Q: The target is small ribosomal subunit protein bS6 from Planctomycetota: MLQTGTYEGMFVLEPTLAGKDWNKVVEHVHGLATKHGAEILASNKWGDRKLAYEIGGHKRGAYMLLYFKGDTQLVTKIDREAQLSDIVLRHVLVRVEAVPPPEEQVAPVPPSAADRK

The starting nanobody, numbered sequentially along its chain, is: EVQLQASGGGLVQAGGSLRLSCAASRSLLDFKVMGWYRQAPGKQRELVASIWRSGRTRYPDSVKGRFAISRDNAENTVYLQMNSLKPEDTAVYYCNTVTLRLRQFWGQGTQVTVSS

Backbone model:
Amino acid sequence: MLQTGTYEGMFVLEPTLAGKDWNKVVEHVHGLATKHGAEILASNKWGDRKLAYEIGGHKRGAYMLLYFKGDTQLVTKIDREAQLSDIVLRHVLVRVEAVPPPEEQVAPVPPSAADRK
Amino acid sequence: EVQLQASGGGLVQAGGSLRLSCAASRSLLDFKVMGWYRQAPGKQRELVASIWRSGRTRYPDSVKGRFAISRDNAENTVYLQMNSLKPEDTAVYYCNTVTLRLRQFWGQGTQVTVSS
Repeated sequence: MLQTGTYEGMFVLEPTLAGKDWNKVVEHVHGLATKHGAEILASNKWGDRKLAYEIGGHKRGAYMLLYFKGDTQLVTKIDREAQLSDIVLRHVLVRVEAVPPPEEQVAPVPPSAADRK
Repeated sequence: EVQLQASGGGLVQAGGSLRLSCAASRSLLDFKVMGWYRQAPGKQRELVASIWRSGRTRYPDSVKGRFAISRDNAENTVYLQMNSLKPEDTAVYYCNTVTLRLRQFWGQGTQVTVSS
């Protein structure tokens, strides 16, 4: 029996492409999930942040927070597609119980809040 | 673990060409991106070329049109063809990769010296 789950994805995206045409980058990232039948529940632009290390000449990335629902087996495929994408520099997918309220989906202020332990 | 062995550096006259090689200890298909960086004395390390899994390449303006990155997946090797070399291209050149699991590895440098 296939199981459906709700997932949070943090995507760090190629900043030149994101700066040039954000909508195209959004279509790409959403497509990684929807190609495999996932439903996009929420999508948020978190903005530009420094990387811990340079990837292919990029010192910064554009962050996107995504919530989607799909078959648990689809997450493995989405994970692999994100690994192989030239647009996705980094990503983390985590299963969550529910999509949080919209106010909890926005980037912390300041953007470097992830540095707080 | 990934080991990268850079070679092909040397002394060359301005206007000349060199081809650098970077042999990887693993399949290039395990990498998200490979690249060449250079560092001249007193300067920060800078990208000179990268090649992404799709085959897409990236170059800074300083070398665009003169340098070309390529790969041979069968030989697990990435190349940097450097043409129309200038004295300002003098630097230690480093091969770099970021794997699909986002671990970064560097090769040892190879010296390129371009005389006027």

All structures and binding effects discussed here are inferred by computation rather than observed.

Round 1 makes V33->W in the nanobody's CDR1. What happens?

A: It is predicted to be strongly deleterious. V33 rests against the target's G56, and with tryptophan there, no reliable complex emerges. Glycine lets a partner approach the backbone closely, so a bulky indole probably has too little room. The starting design remains the parent, the best so far, on which the next round builds.

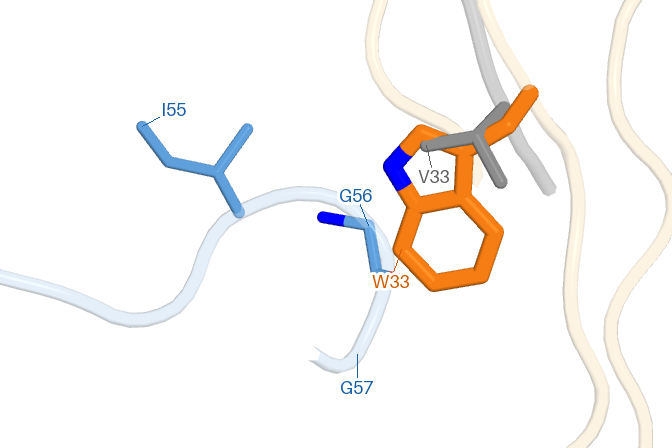
V33->W near the target's I55, G56 and G57, with the old side chain gray, the new one orange and target residues blue. These views use one predicted model apiece and draw its polar contacts as dashes; the text goes by what most predictions agree on, which may be fewer bonds.

Q: Round 2 tries L102->A in CDR3. How does it fare?

A: It ranks higher and becomes the parent. Like leucine, alanine touches the target's R90 and hydrogen-bonds to Y53 through its backbone, a bond that needs no particular side chain. Elsewhere, the binder's L100 gains contact with the target's Q83, while its Y37 loses a hydrogen bond to E54. These shifts do not clearly explain the gain.

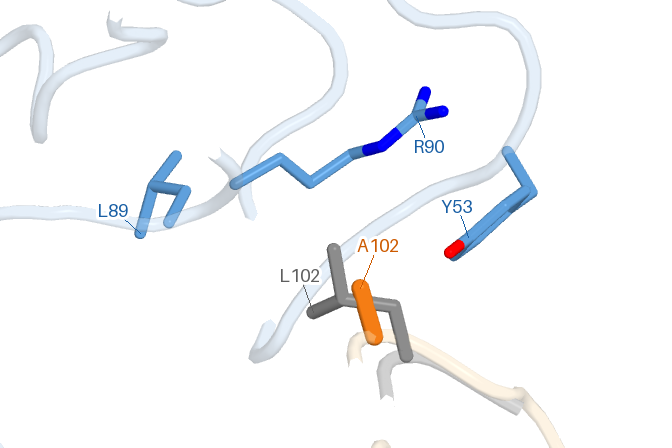
L102->A beside the target's Y53, L89 and R90.

Q: What about L100->F, also in CDR3, in round 3?

A: The modelled interaction gets weaker, so the parent stays. Leucine lies against the target's helical Q83 and L84, whereas phenylalanine keeps only Q83. The binder's V98 also loses the target's I55, though its R56 now reaches D86. The rigid ring may trade away useful hydrophobic packing in this setting.

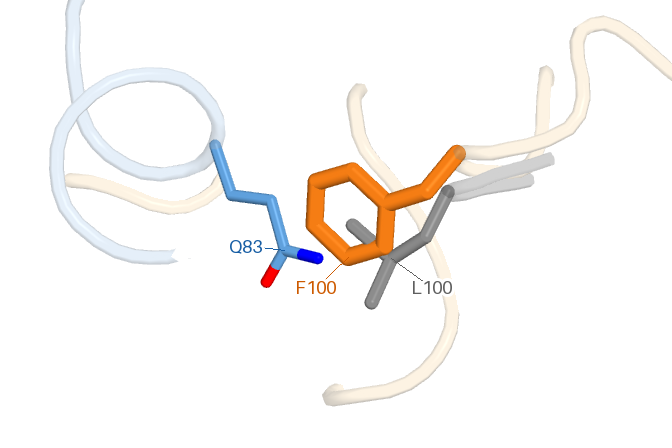
L100->F by the target's Q83, with the old binder superimposed on the new pose.

Q: Round 4 moves to CDR2 with R58->L. What is the result?

A: This is predicted to be beneficial and is carried forward alongside A102. The binder's arginine lies against the target's H58, while leucine only grazes G56, G57 and H58. Reduced contact does not itself explain an improvement, but it suggests that this arginine is dispensable in this parent.

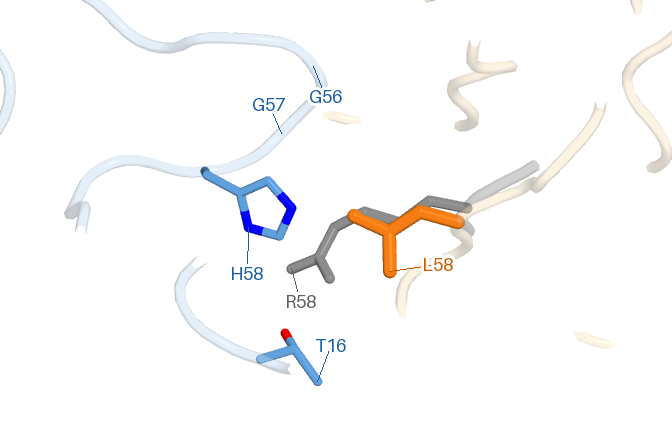
R58->L with the target's T16, G56, G57 and H58.

Q: Round 5 applies L100->F to the new parent. How does it compare?

A: It ranks far lower and is dropped. Again the ring touches the target's Q83 but gives up leucine's contact with L84. That loss may contribute, though it does not account for the larger penalty this time.

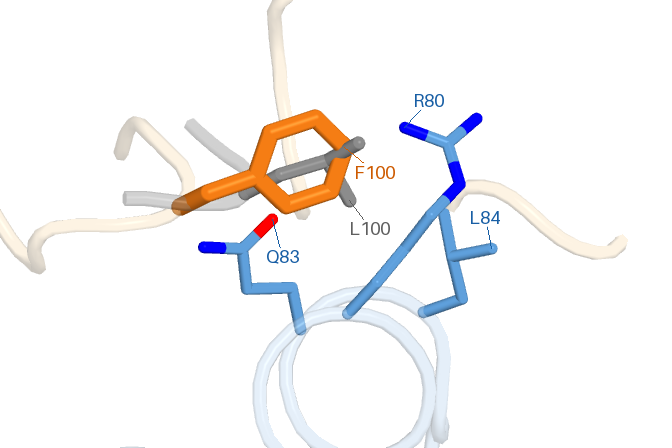
L100->F near the target's R80, Q83 and L84.

Q: And R103->Q, in CDR3, for round 6?

A: It is predicted to be neutral, and the parent is unchanged. Arginine and glutamine both just brush the target's Y53. A side chain so peripheral can apparently lose its positive charge with little consequence.

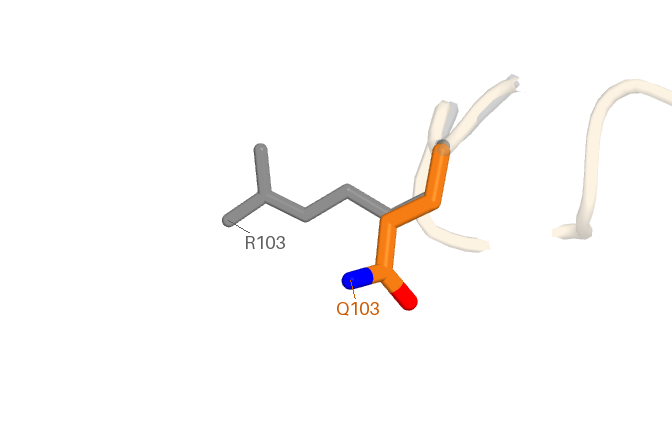
R103->Q, with no target residue near enough to be drawn.

Q: Round 7 combines L58->R/V98->E/L100->F across CDR2 and CDR3. What follows?

A: The modelled interaction gets stronger, making this the parent. The restored R58 lies against the target's H58 again. E98 keeps valine's contact with the target's I55 and adds a salt bridge to R90, while F100 once more touches Q83 without L84. Elsewhere, the binder's V33 gains I55, its Y37 recovers the hydrogen bond to E54 and its R56 meets D86, although A102 loses R90.

Pairing a carboxylate with the target's arginine is a plausible source of the gain, especially since phenylalanine alone ranks lower in earlier parents. Still, the replacements arrive together, so none can take the credit.

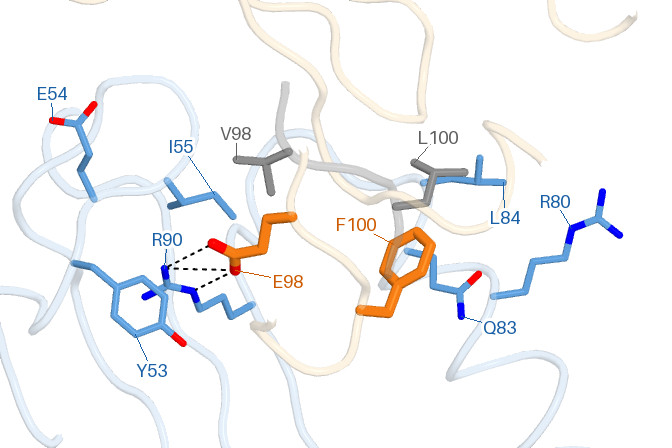
V98->E and L100->F among the target's Y53, E54, I55, R80, Q83, L84 and R90.

Q: Round 8 brings V33->R/R56->P/R58->K, in CDR1 and CDR2. Where does that rank?

A: Far lower, with no dependable binding arrangement, so it is discarded. In the parent, V33 sits against the target's I55 and G56, R56 forms a salt bridge with D86, and R58 touches H58. Arginine at 33 could crowd a close nonpolar contact, while proline removes the charge at 56 and constrains the loop. Lysine is the mildest change chemically, but the individual effects cannot be separated.

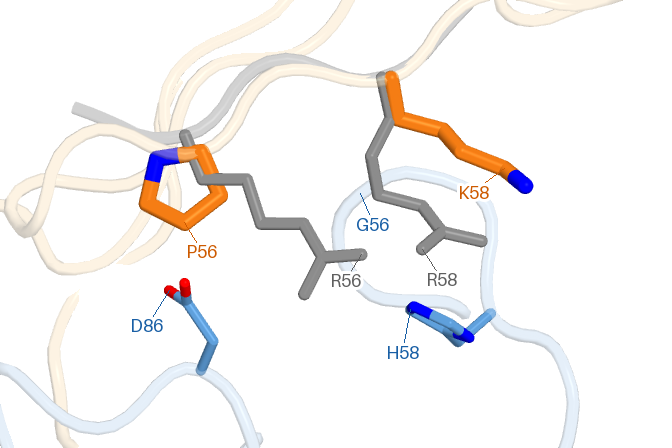
R58->K and R56->P near the target's G56, H58 and D86, with the variant overlaid on the parent's pose.

Q: What does W52->Y/R58->I/F100->L, in CDR2 and CDR3, do in round 9?

A: It is predicted to be strongly deleterious, and the parent stands. The complex becomes too uncertain to assign new contacts. The binder's W52 spans the target's I55, G56, H58 and L89, a patch that tyrosine's smaller ring may cover poorly. The contacts of R58 with H58 and F100 with Q83 are also at stake. Since leucine is tolerated at both 58 and 100 earlier, tryptophan's loss is the leading suspect, though it is not isolated.

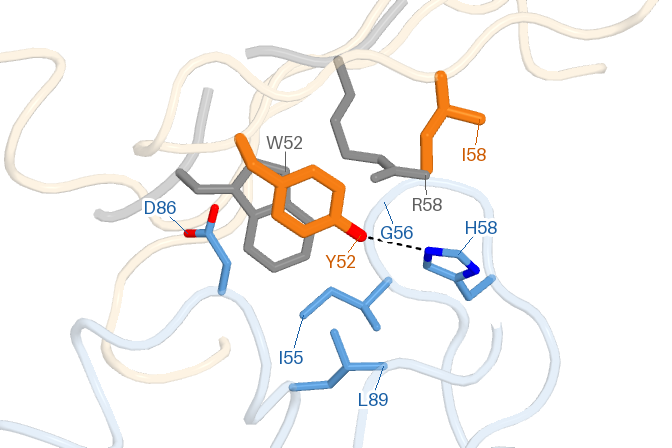
W52->Y and R58->I with the target's I55, G56, H58, D86 and L89.

Q: Round 10 pairs K32->T in CDR1 with A102->L in CDR3. How does that go?

A: It ranks far lower, yields no trustworthy complex and is set aside. The binder's K32 hydrogen-bonds to the backbone of the target's A82, Q83, S85 and V88 and lies against L89. Its ammonium group suits the carbonyls exposed where a helix ends, and threonine has neither the reach nor the charge. Leucine at 102 already makes the backbone bond to Y53 in the starting design, so the lysine's removal seems the likelier cause.

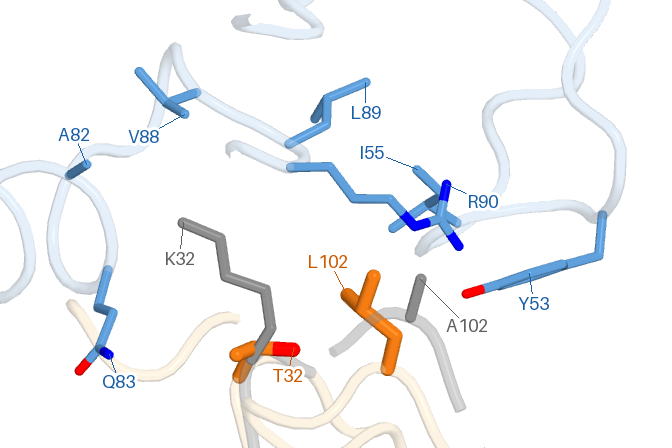
K32->T and A102->L with the target's Y53, I55, A82, Q83, V88, L89 and R90.

Q: Round 11 changes all three CDRs with V33->S/S54->N/F100->N. What is the effect?

A: The modelled interaction gets much weaker, with no well-defined placement, and nothing is kept. The parent's V33 covers the target's I55 and G56, its S54 hydrogen-bonds to D86, and its F100 leans on Q83. Polar replacements at 33 and 100 remove hydrophobic surface, and asparagine may not reproduce serine's bond geometry. Any of these could contribute.

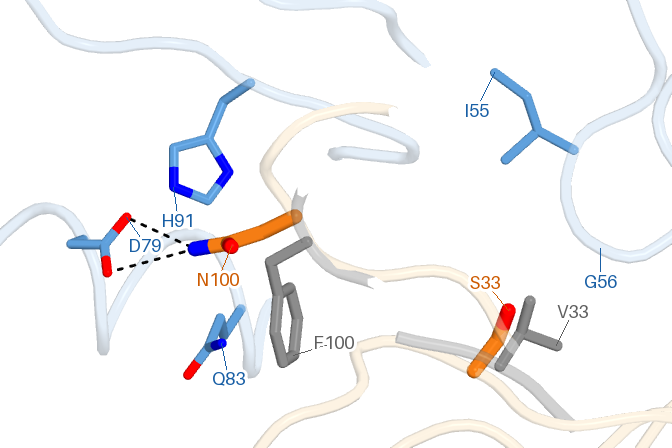
F100->N and V33->S near the target's I55, G56, D79, Q83 and H91.

Q: Round 12 makes the single replacement E98->K in CDR3. What comes of it?

A: It is predicted to be strongly deleterious and is not retained. Glutamate touches the target's I55 and pairs with R90, whereas the lysine variant has no reliable pose. Swapping an attraction for a likely repulsion from R90 is the natural explanation. Since uncharged valine is tolerated earlier, this argues against positive charge more than it shows that glutamate is essential.

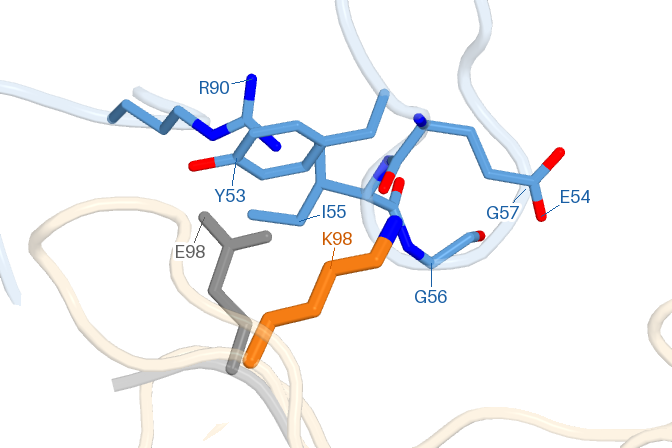
E98->K near the target's Y53, E54, I55, G56, G57 and R90, with the variant overlaid on the parent's pose.

Q: How about K32->E, in CDR1, for round 13?

A: It ranks far lower, leaving the parent in place, and no convincing complex is predicted. A carboxylate cannot donate lysine's hydrogen bonds to the target's backbone at A82, Q83, S85 and V88, and it would probably be repelled by those carbonyl oxygens. This time the change is isolated, supporting K32 as an anchor.

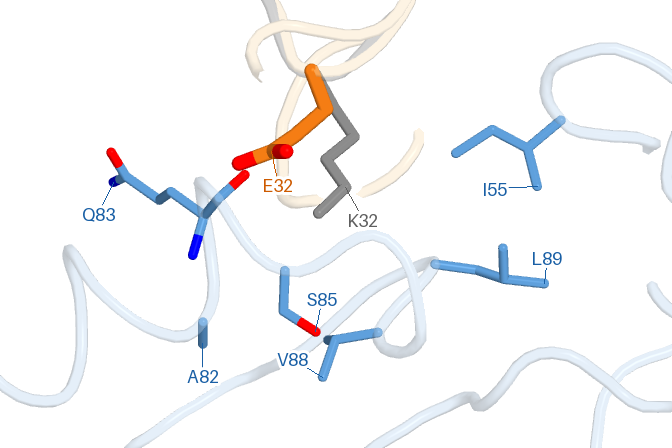
K32->E by the target's I55, A82, Q83, S85, V88 and L89, with the variant overlaid on the parent's pose.

Q: Round 14 joins R56->H in CDR2 with A102->L in CDR3. What is the outcome?

A: The pair is predicted to be beneficial and forms the new parent. The binder's H56 still touches the target's D86, without arginine's salt bridge. L102 keeps the backbone bond to Y53 and adds packing against R90 and V92, while the binder's E98 also settles against R90.

Better coverage of that target strand may outweigh the lost charge pair, but neither replacement is tested alone here. Alanine ranks above leucine in round 2, so the preference at 102 may depend on surrounding residues such as E98.

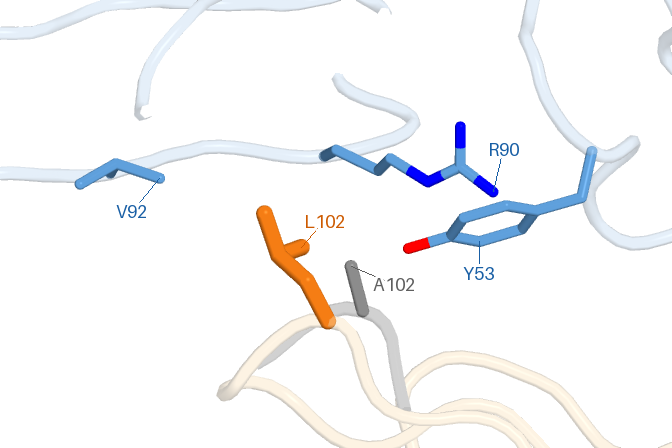
A102->L beside the target's Y53, R90 and V92.

Q: Round 15 tries S54->V in CDR2. How does it do?

A: The modelled interaction gets weaker, so serine stays. Its hydroxyl hydrogen-bonds to the target's D86, whereas valine merely rests against L84 and D86. The binder's R53 also loses contact with the target's Q83. The added nonpolar contact apparently does not repay taking a hydrogen-bond partner from the aspartate.

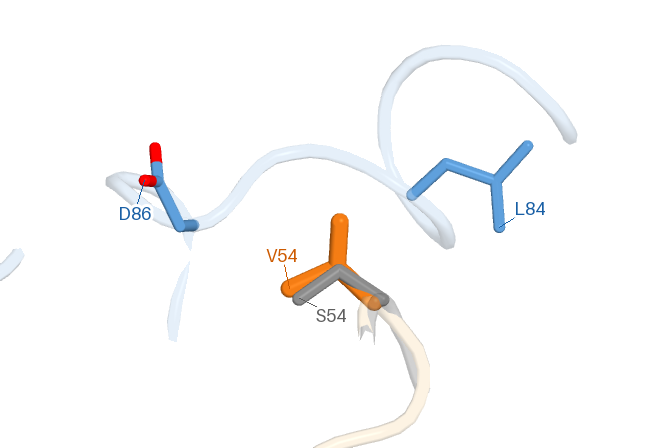
S54->V next to the target's L84 and D86.

Q: What happens with S50->V/R58->T, both in CDR2, in round 16?

A: The variant ranks far lower, lacks a credible pose and is dropped. The binder's S50 nestles against the target's G56 and hydrogen-bonds to its backbone, while R58 lies on H58. Valine removes the hydroxyl and adds a branch in a close space, and threonine shortens the reach toward H58. Either may matter.

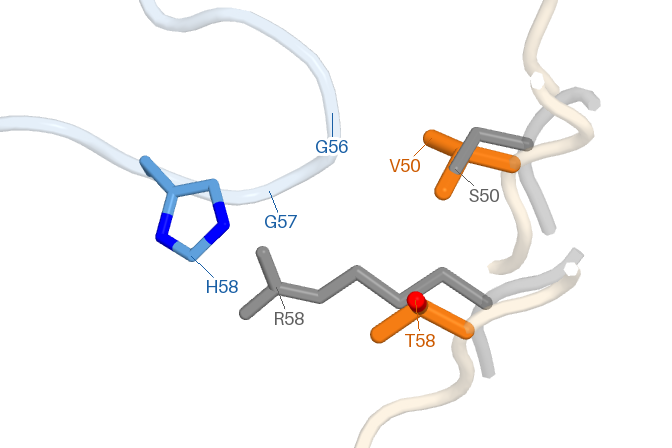
S50->V and R58->T with the target's G56, G57 and H58.

Q: And S50->K by itself, in round 17?

A: It is predicted to be strongly deleterious, so the parent holds. The complex again cannot be placed with confidence. Lysine can donate hydrogen bonds, but it is probably too long to fit where serine meets the backbone of the target's G56. Together with the previous round, this suggests that the position needs a small polar residue.

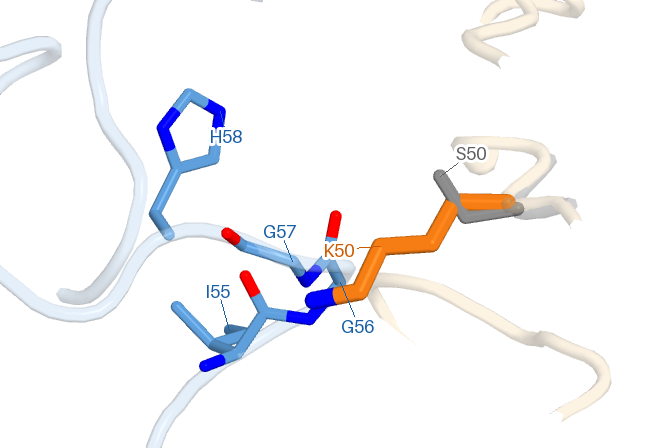
S50->K near the target's I55, G56, G57 and H58, with the variant overlaid on the parent's pose.

Q: Which design is best overall?

A: The round 14 design, which ranks far higher than the start and has a confidently predicted interface. Positions 58 and 102 have returned to their original residues, leaving R56->H/V98->E/L100->F as the net change.

Its sequence is: EVQLQASGGGLVQAGGSLRLSCAASRSLLDFKVMGWYRQAPGKQRELVASIWRSGHTRYPDSVKGRFAISRDNAENTVYLQMNSLKPEDTAVYYCNTETFRLRQFWGQGTQVTVSS

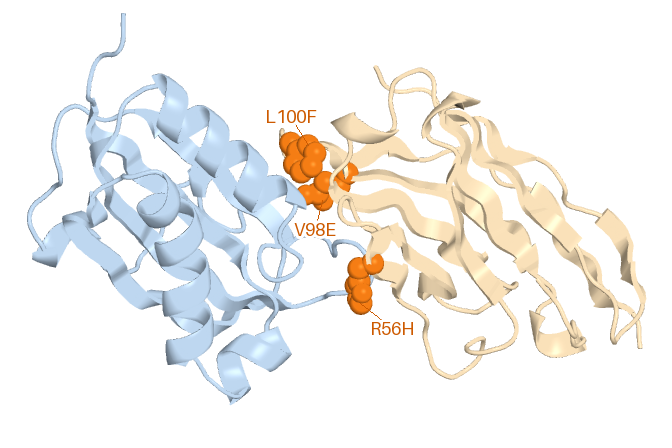
The final complex, with the target pale blue, the binder pale orange and side chains that differ from the start as orange spheres.

Q: What does this target want from a binder?

A: The predictions favor a long, positive hydrogen-bond donor, the binder's K32, facing the target's backbone at A82, Q83, S85 and V88. Along the target's E54 to H58 loop, they favor a close fit from compact V33 and small, polar S50. The binder's broad W52 ring links that loop to L89, and its framework Y37 hydrogen-bonds to E54, though neither is tested alone.

The target's charged groups appear to want complementary partners: a hydroxyl at binder position 54 for D86, and an acid at 98 for R90. The binder's backbone at 102 holds the target's Y53. The preferred side chains at binder positions 58, 100 and 102 seem to depend on context, the salt bridge from 56 appears expendable, and 103 tolerates glutamine.

The predictions argue against bulk at binder positions 33 or 50, charge reversal at 32 or 98, and trading the hydroxyl at 54 for a nonpolar group.